# Tuning a minibinder against pilus assembly protein CpaE

Target, CpaE from Actinomycetes (possibly a single domain): MLSIELARRLADTGPEWKPSRGDRFVLTVSGMEEEVFVISDLTIDVHHFTGGDVLGFNGTTEWALDSVEQSKVVWLPREDQLRDALGPHFVGLEQLEGGFVVSLRLTSGEVERCVDIDAERAYARALLRRREDAGEPGA

Starting binder, 70 residues: SRIYHDVQIYMLPDGNRVILGRDENGNKYVFIFDKNGNGEKYKIEDFLKEASDEDYKIPKEIAKEYLKKL

Structure prediction before any mutation:
């Protein structure tokens, strides 16, 4: 699975996350750092309890995440999302003994290989390398 | 890392958040997150049995509602 370290580096160098169903996130909150939440089909509902009204965030993920400080929310992109972000720069994925290689095309036309034991992390390393090649510092 | 599905998020009148989720084994949890960045995790059954009704009235009602949906 994609590491929180790589996910934070991706967040720092990429566009703002627009959450949708099936996206994974972690809260960088003491006691929750190991908990990965998958966004479900949610509707926004008002719930009438004896102690007051409570807004449930069951319909849009932007509303759910607005109830939590966004700097403490870290998106964990899936392998398909990482490959889509590479777009035309994605060359291929190879499975080798003990790991995976994601190849990307740099602006020079050179093909570079990013290696990890985990395929999702290999994609993440490739996307970070792509963003570095584009001359886009951590935005 | 644990992965949670069927996630529901509530914002309480006091500014605390309650997150409900189900892990891959079907165990259900209540997460309580305050505005200061502190989080608490409970198995839903233990939360309903042990948490103070005075201090956790709304979170307990939310947890009971979550169980009814499943």
């Amino acid at each position: 699975m994609l590491s929180i370290e790589l996910a934070r580096r991706l967040a720092d160098t990429g566009p703002e996350w627009k959450p949708s169903r099936g996206d994974r996130f972690v809260l960088t909150v003491s006691g929750m750092e190991e908990e990965v939440f998958v966004i479900s089909d949610l509707t926004i509902d008002v719930h009438h309890f004896t102690g007051g009204d409570v807004l449930g965030f069951n319909g849009t993920t932007e509303w759910a995440l607005d109830s939590v400080e966004q700097s403490k929310v870290v998106w964990l992109p899936r392998e398909d999302q990482l490959r889509d972000a590479l777009g035309p720069h994605f060359v291929g994925l190879e499975q080798l003994e003990g790991g995976f290689v994601v190849s990307l095309r740099l602006t020079s036309g050179e093909v570079e290989r990013c290696v990890d034991i985990d395929a999702e992390r290999a994609y993440a390393r490739a996307l970070l390398r792509r963003r570095e090649d584009a001359g886009e510092p951590g935005a | 890392s644990r992965i949670y599905h069927d996630v529901q998020i509530y914002m309480l009148p006091d500014g605390n958040r309650v997150i409900l989720g189900r892990d891959e084994n079907g165990n259900k949890y209540v997460f309580i997150f305050d505005k200061n960045g502190n989080g608490e995790k409970y198995k839903i059954e233990d939360f309903l049995k042990e948490a103070s009704d005075e201090d956790y009235k709304i979170p307990k009602e939310i947890a009971k509602e979550y169980l009814k949906k499943l």

Initially, the binder's first strand paired with the target's backbone at E34, V36 and V38, and its second with target L55 and F57. Binder side chains covered a largely hydrophobic patch including target V29, M32, F37 and V68, while the binder's second helix rested near target F49.

Nothing was measured: all structures and outcomes here came from computational prediction. Each variant was built on the current lead, beginning with the starting binder.

## 1. Positions 10 and 33

With Y to W at position 10 and F to I at position 33, this variant was predicted to bind about as strongly as the current lead, which stayed. W10 kept target H47 but lost V54 and G56, while I33 traded target V68 for M32. A new salt bridge from binder K69 to target D45 may have offset the weakened pairing of the second strand.

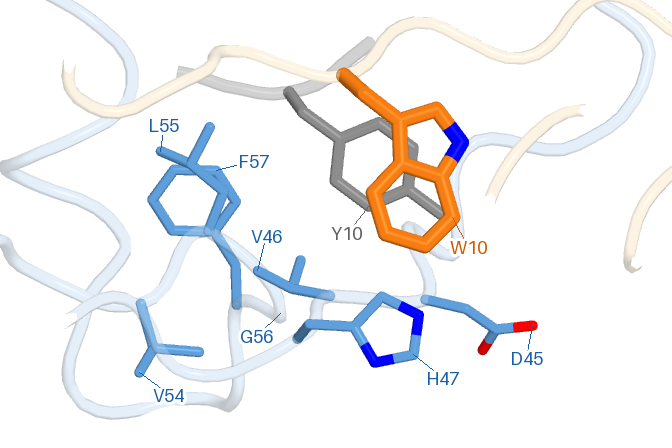
Y to W at position 10 near target H47, V54 and G56, with the old side chain gray, the new one orange and target residues blue. Throughout, dashed lines are the polar contacts of just the one model drawn; the text follows the consensus of the predictions, so the two can differ.

## 2. Positions 41 and 62

K to R at position 41 and I to L at position 62 were probably indistinguishable from the current lead in modelled binding, and were not kept. R41, still positive, preserved the salt bridge to target E35 and reached M32. In the helix, L62 left target F49 and only grazed V54, apparently at little net cost.

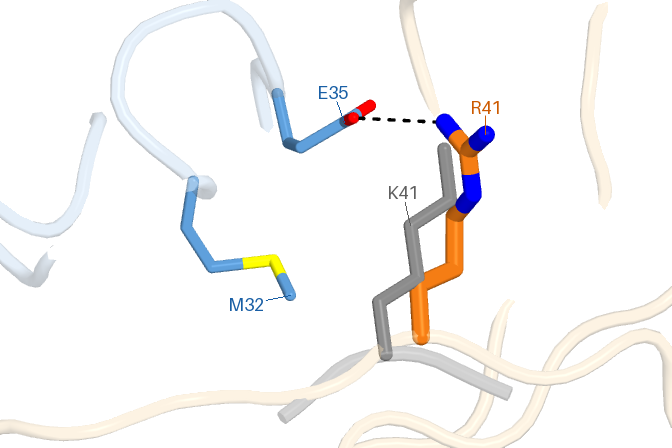
K to R at position 41, with target M32 and E35.

## 3. Positions 7 and 11

V to S at position 7 and M to E at position 11 made a far worse predicted binder than the current lead. The small, polar S7 hydrogen-bonded to target V38 through its backbone but no longer packed against it. E11 lost methionine's packing on target F57 and S67 and its backbone bond to L55. Either loss could have mattered.

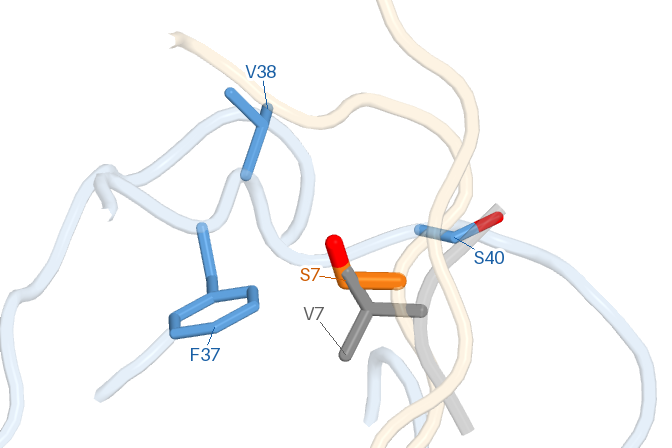
V to S at position 7, with target F37, V38 and S40.

## 4. Positions 12 and 33

The computed effect of L to F at position 12 and F to M at position 33 was strongly unfavorable. F12 leaned more fully on target V54, but M33 kept V29 without V68, and binder V7 lost its bond to target S40. Variant 1 had also lost the V68 contact, so that alone hardly explained the drop.

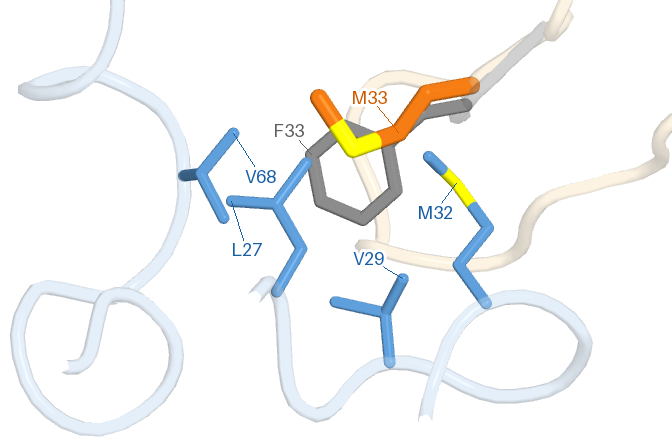
F to M at position 33, with target L27, V29, M32 and V68.

## 5. Positions 39 and 61

G to R at position 39 and E to T at position 61 reduced predicted affinity. R39 added a hydrogen bond to the target's G31 backbone and packed against M32, and T61 stayed on target F49. Binder K57 and I58 slipped off target T50 and G51, but they had done so in variant 2 as well, leaving the cause unclear.

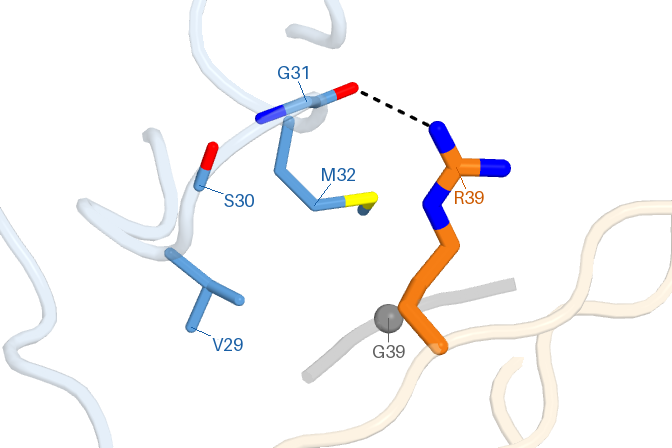
G to R at position 39, with target V29, S30, G31 and M32.

## 6. Positions 4 and 13

The variant with Y to V at position 4 and P to Y at position 13 was expected to bind about as well as the current lead, which stood. V4 lost tyrosine's hydrogen bond to target E35 but kept the strand pairing and the packing on E35 and F37, suggesting that the hydroxyl was dispensable here. Y13 exchanged target V54 for packing on D53 and a bond to its backbone.

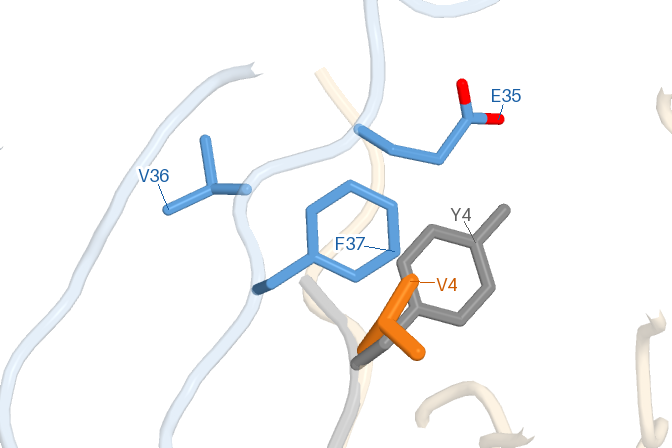
Y to V at position 4, with target E35, V36 and F37.

## 7. Positions 3 and 7

I to V at position 3 and V to W at position 7 gave much looser predicted binding, with no reliable placement of the binder. In the current lead, I3 touched target M1 and V7 sat against target F37 and V38. Tryptophan may have been too bulky there, though no new contacts could be read.

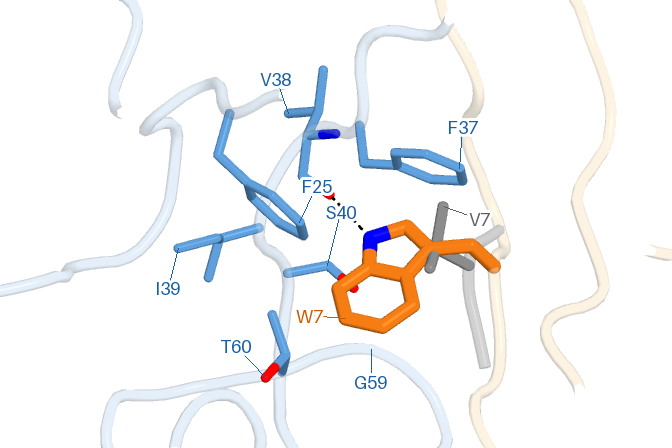
V to W at position 7, with target F25, F37, V38 and S40.

## 8. Positions 41 and 61

K to L at position 41 with E to M at position 61 was modelled as a far worse binder. Uncharged L41 could not form the salt bridge to target E35 and scarcely reached it, while M61 remained on target F49. Since arginine had been tolerated at 41, losing the positive charge was a plausible cause.

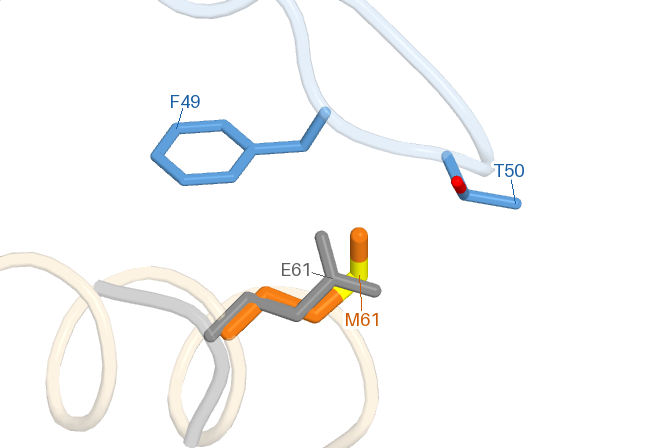
E to M at position 61, with target F49 and T50.

## 9. Positions 7 and 65

V to P at position 7 and E to I at position 65 were strongly unfavorable for predicted binding. P7 still packed against target F37 and V38, but its backbone bonded to G59 instead of S40. I65 gained packing on target F49. Proline's rigid ring may have strained the binder's loop, as the contacts alone did not explain so large a loss.

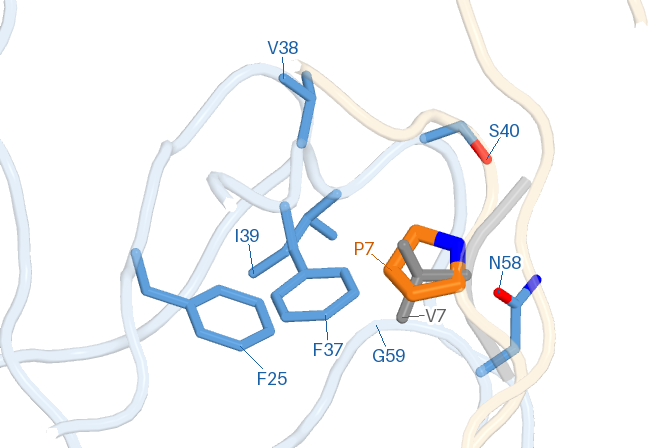
V to P at position 7, with target F37, V38, S40 and G59.

## 10. Positions 31 and 62

F to K at position 31 and I to M at position 62 sharply reduced predicted affinity, and the complex could not be modelled with confidence. Binder F31 had covered target M32, E35 and F37, and I62 had touched target F49. Putting a charge on that mostly greasy patch looked the likelier problem, since leucine had been tolerated at 62.

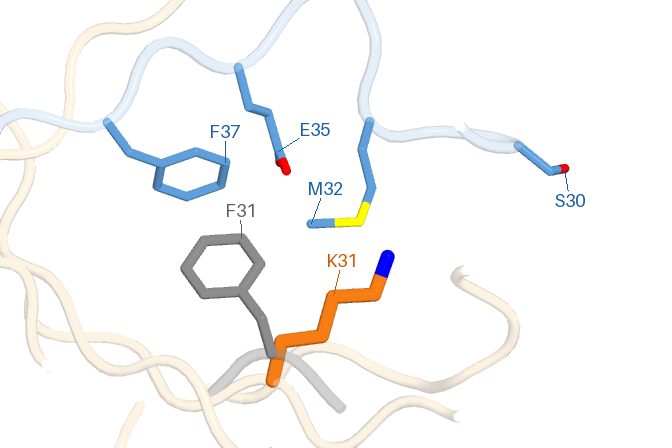
F to K at position 31, with target M32, E35 and F37.

## 11. Positions 4 and 32

With Y to A at position 4 and I to L at position 32, the variant was predicted to bind far less strongly, again without a trustworthy pose. Alanine may have been too small to cover target E35 and F37 as tyrosine and valine had. Binder I32 had no stable target contact, but replacing it could have disturbed the fold.

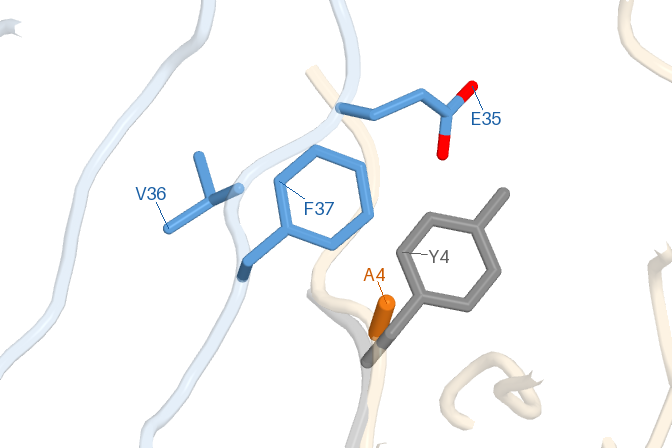
Y to A at position 4, with target E35, V36 and F37.

## 12. Positions 9 and 33

I to F at position 9 and F to W at position 33 gave tighter predicted binding, and this variant became the current lead. F9 kept the backbone bond to target F57 and added packing against it, while binder M11 lost its own. W33 retained target V29 and V68 and extended to L27 and K72. Larger aromatic side chains probably filled this surface better, though their contributions were not separated.

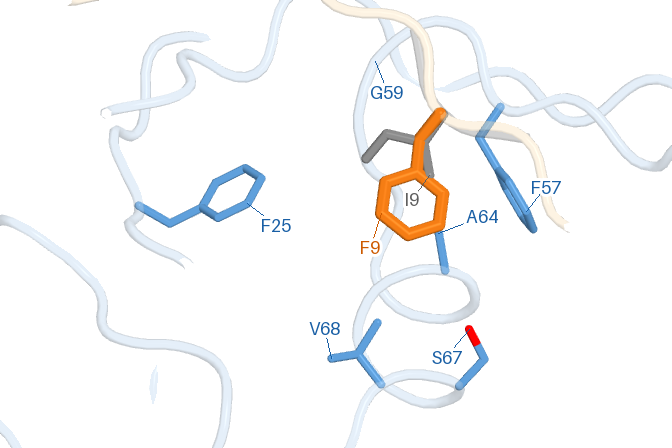
I to F at position 9, with target F57, A64, S67 and V68.

## 13. Positions 6 and 59

D to V at position 6 and P to T at position 59 produced a far worse predicted binder than the new lead. Unlike aspartate, V6 engaged the target, packing on F25 and F37 and bonding to V38 and S40. However, binder V7 lost target F37 and G59, so V6 may simply have displaced its neighbor. Binder position 59 made no lasting contact with either residue in place.

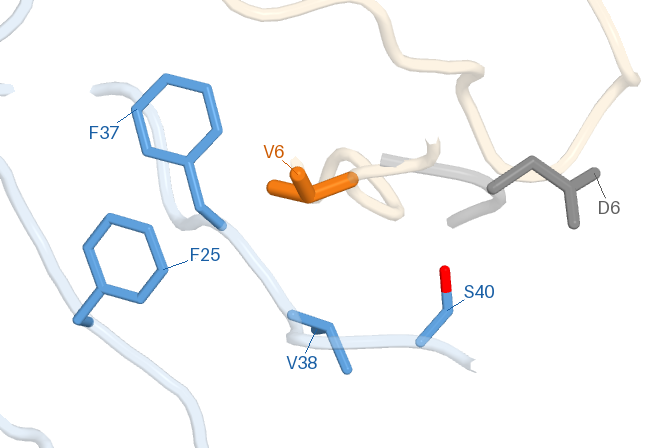
D to V at position 6, with target F25, F37, V38 and S40 and the old binder overlaid on the new pose.

## 14. Positions 10 and 11

The computed effect of Y to F at position 10 and M to E at position 11 was favorable, making this the current lead, with the replacements from variant 12 retained. The binder shifted on the target. F10 left target H47, V54 and G56 for I44, V46, F57, N58 and G59, a partly hydrophobic surface that plausibly suited a ring without a hydroxyl. E11 gave up the backbone bond to target L55 and hydrogen-bonded to S67, while binder Q8 gained bonds to the target backbone at L42 and I44.

E11 had also appeared in the much weaker prediction for variant 3, so its effect could have depended on its neighbors.

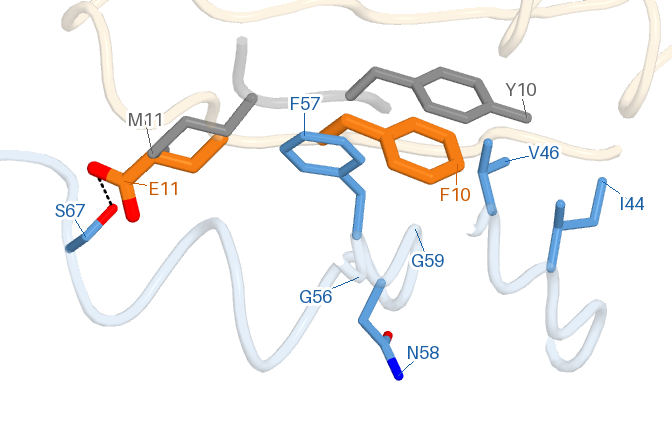
Y to F at position 10 and M to E at position 11, with target I44, V46, F57 and S67.

## 15. Positions 62 and 65

I to E at position 62 and E to L at position 65 lowered predicted affinity. In the current lead, I62 packed on target V46, and E65 on target I44 and V46. Charged E62 only brushed target H47, and L65 made no consistent contact. The binder moved and its Q8 lost target L42 and I44, suggesting that the helix helped hold the pose.

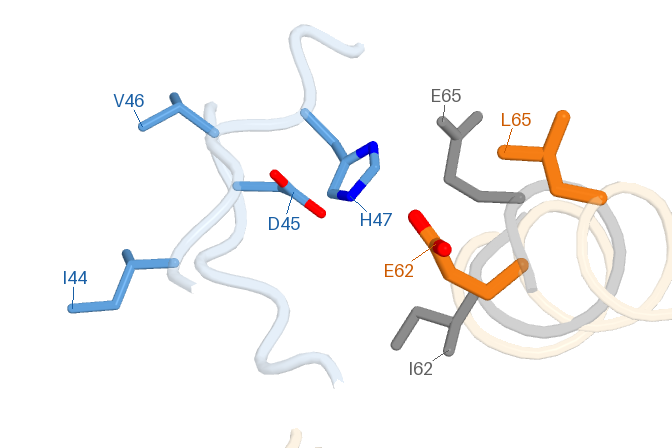
I to E at position 62 and E to L at position 65, with target I44, V46 and H47.

## 16. Positions 57 and 69

The variant with K to S at position 57 and K to I at position 69 was expected to bind less strongly than the current lead. The short S57 lost lysine's packing on target H48, whereas I69 kept target I44 and added L42. Binder F9 also lost target L65, and F10 lost target F57 and N58, which may have outweighed that gain.

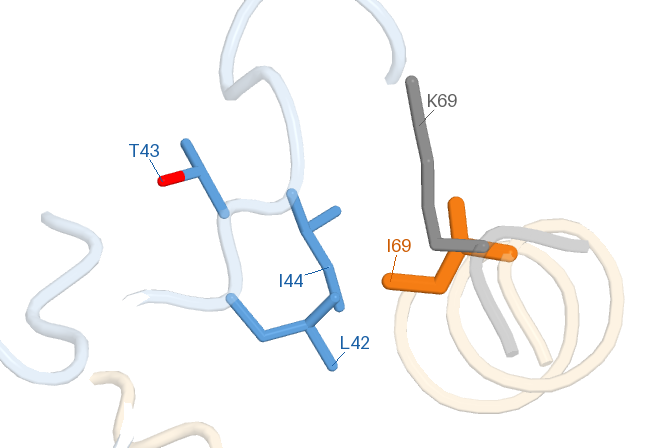
K to I at position 69, with target L42, T43 and I44.

## 17. Positions 9 and 61

F to S at position 9 and E to Q at position 61 came out much looser in the prediction. F9 had bonded to target G59 and nestled among T61, A64, L65 and V68, a site serine was probably too small to fill. The pose changed, with S9 at target F57 and W63. Q61 traded glutamate's hydrogen bond to target H48 for contacts with F49 and T50.

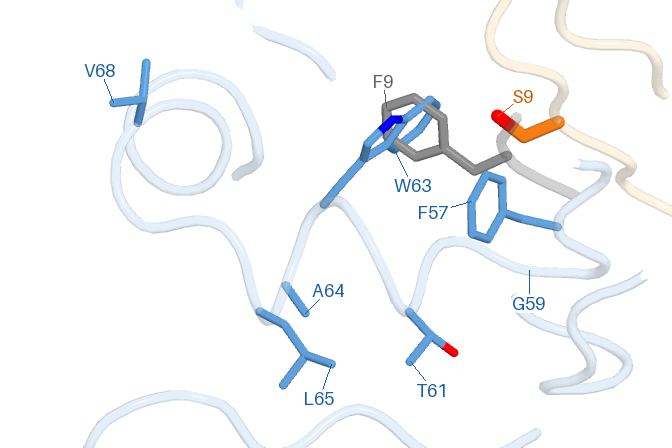
F to S at position 9, with target F57, W63, A64 and V68.

## 18. Positions 9 and 12

F to Y at position 9 and L to Y at position 12 made a far worse predicted binder. The pose moved again: Y9 kept target V68 but left T61, A64 and L65 for F57 and W63, and Y12 went from target F57 to V54. The added hydroxyl at 9 may have fitted poorly, but an aromatic residue at 12 had also accompanied a large drop in variant 4.

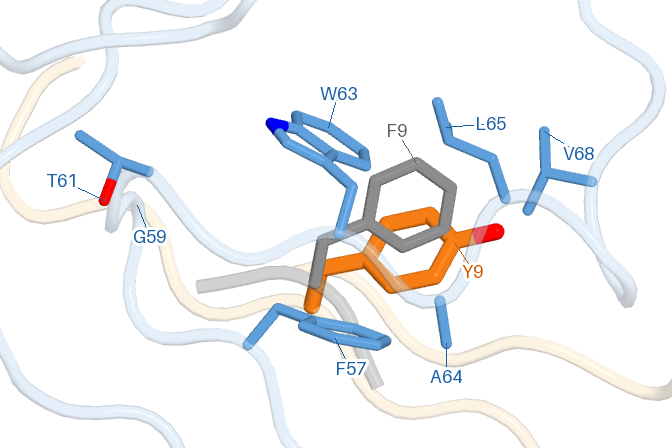
F to Y at position 9, with target F57, W63, L65 and V68.

## 19. Positions 58 and 65

I to L at position 58 and E to R at position 65 were unfavorable for modelled binding. L58 moved from target H48 and F57 to F49, G51 and V54. R65 left target I44 and V46, touching F49 and bonding to the H48 backbone. The binder shifted and its Q8 lost target L42 and I44, so the new helix contacts seemed to come at the strand's expense.

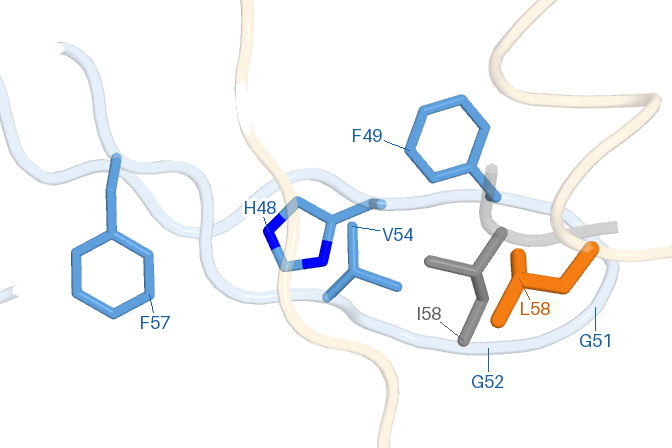
I to L at position 58, with target H48, F49, V54 and F57.

## What the predictions favored

Variant 14 was the best overall, with a confidently modelled interface and far better predicted binding than the start. It carried I to F at position 9, Y to F at position 10, M to E at position 11 and F to W at position 33.

Final binder: SRIYHDVQFFELPDGNRVILGRDENGNKYVFIWDKNGNGEKYKIEDFLKEASDEDYKIPKEIAKEYLKKL

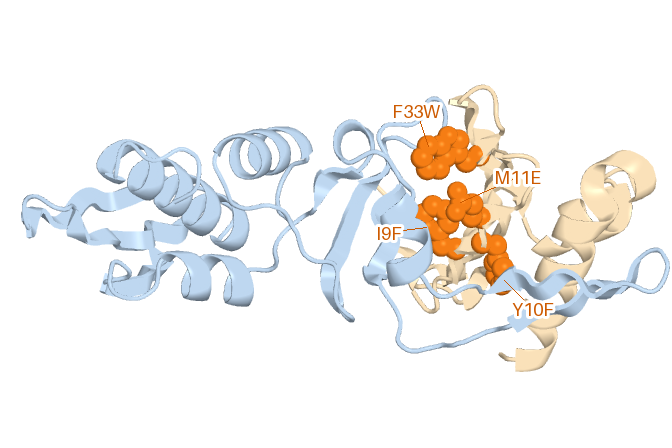
The final complex, with the target pale blue, the binder pale orange and side chains that differ from the start as orange spheres.

Because replacements came in pairs, the preferences at single positions remained inferences. The predictions favored a first strand paired with target E34, V36 and V38, with tyrosine or valine at binder position 4, valine at 7 and phenylalanine at 31 covering target F37. They also favored lysine or arginine at 41, opposite target E35.

In the core, they favored binder F9 against target A64, L65 and V68, binder F10 against target I44, V46 and F57, and binder W33 across target L27, V29 and V68. Polar support came from binder Q8 bonding to the target's L42 and I44 backbone, and binder E11 to target S67. The helix did best with its original K57, I58, E61, I62, E65 and K69 along target I44, V46 and H48.

The predictions argued against shrinking binder position 4 to alanine, replacing V7 or F9, putting an aromatic residue at 12, adding charge at 31 or removing it at 41. Extra local contacts tended not to help when established ones were lost elsewhere.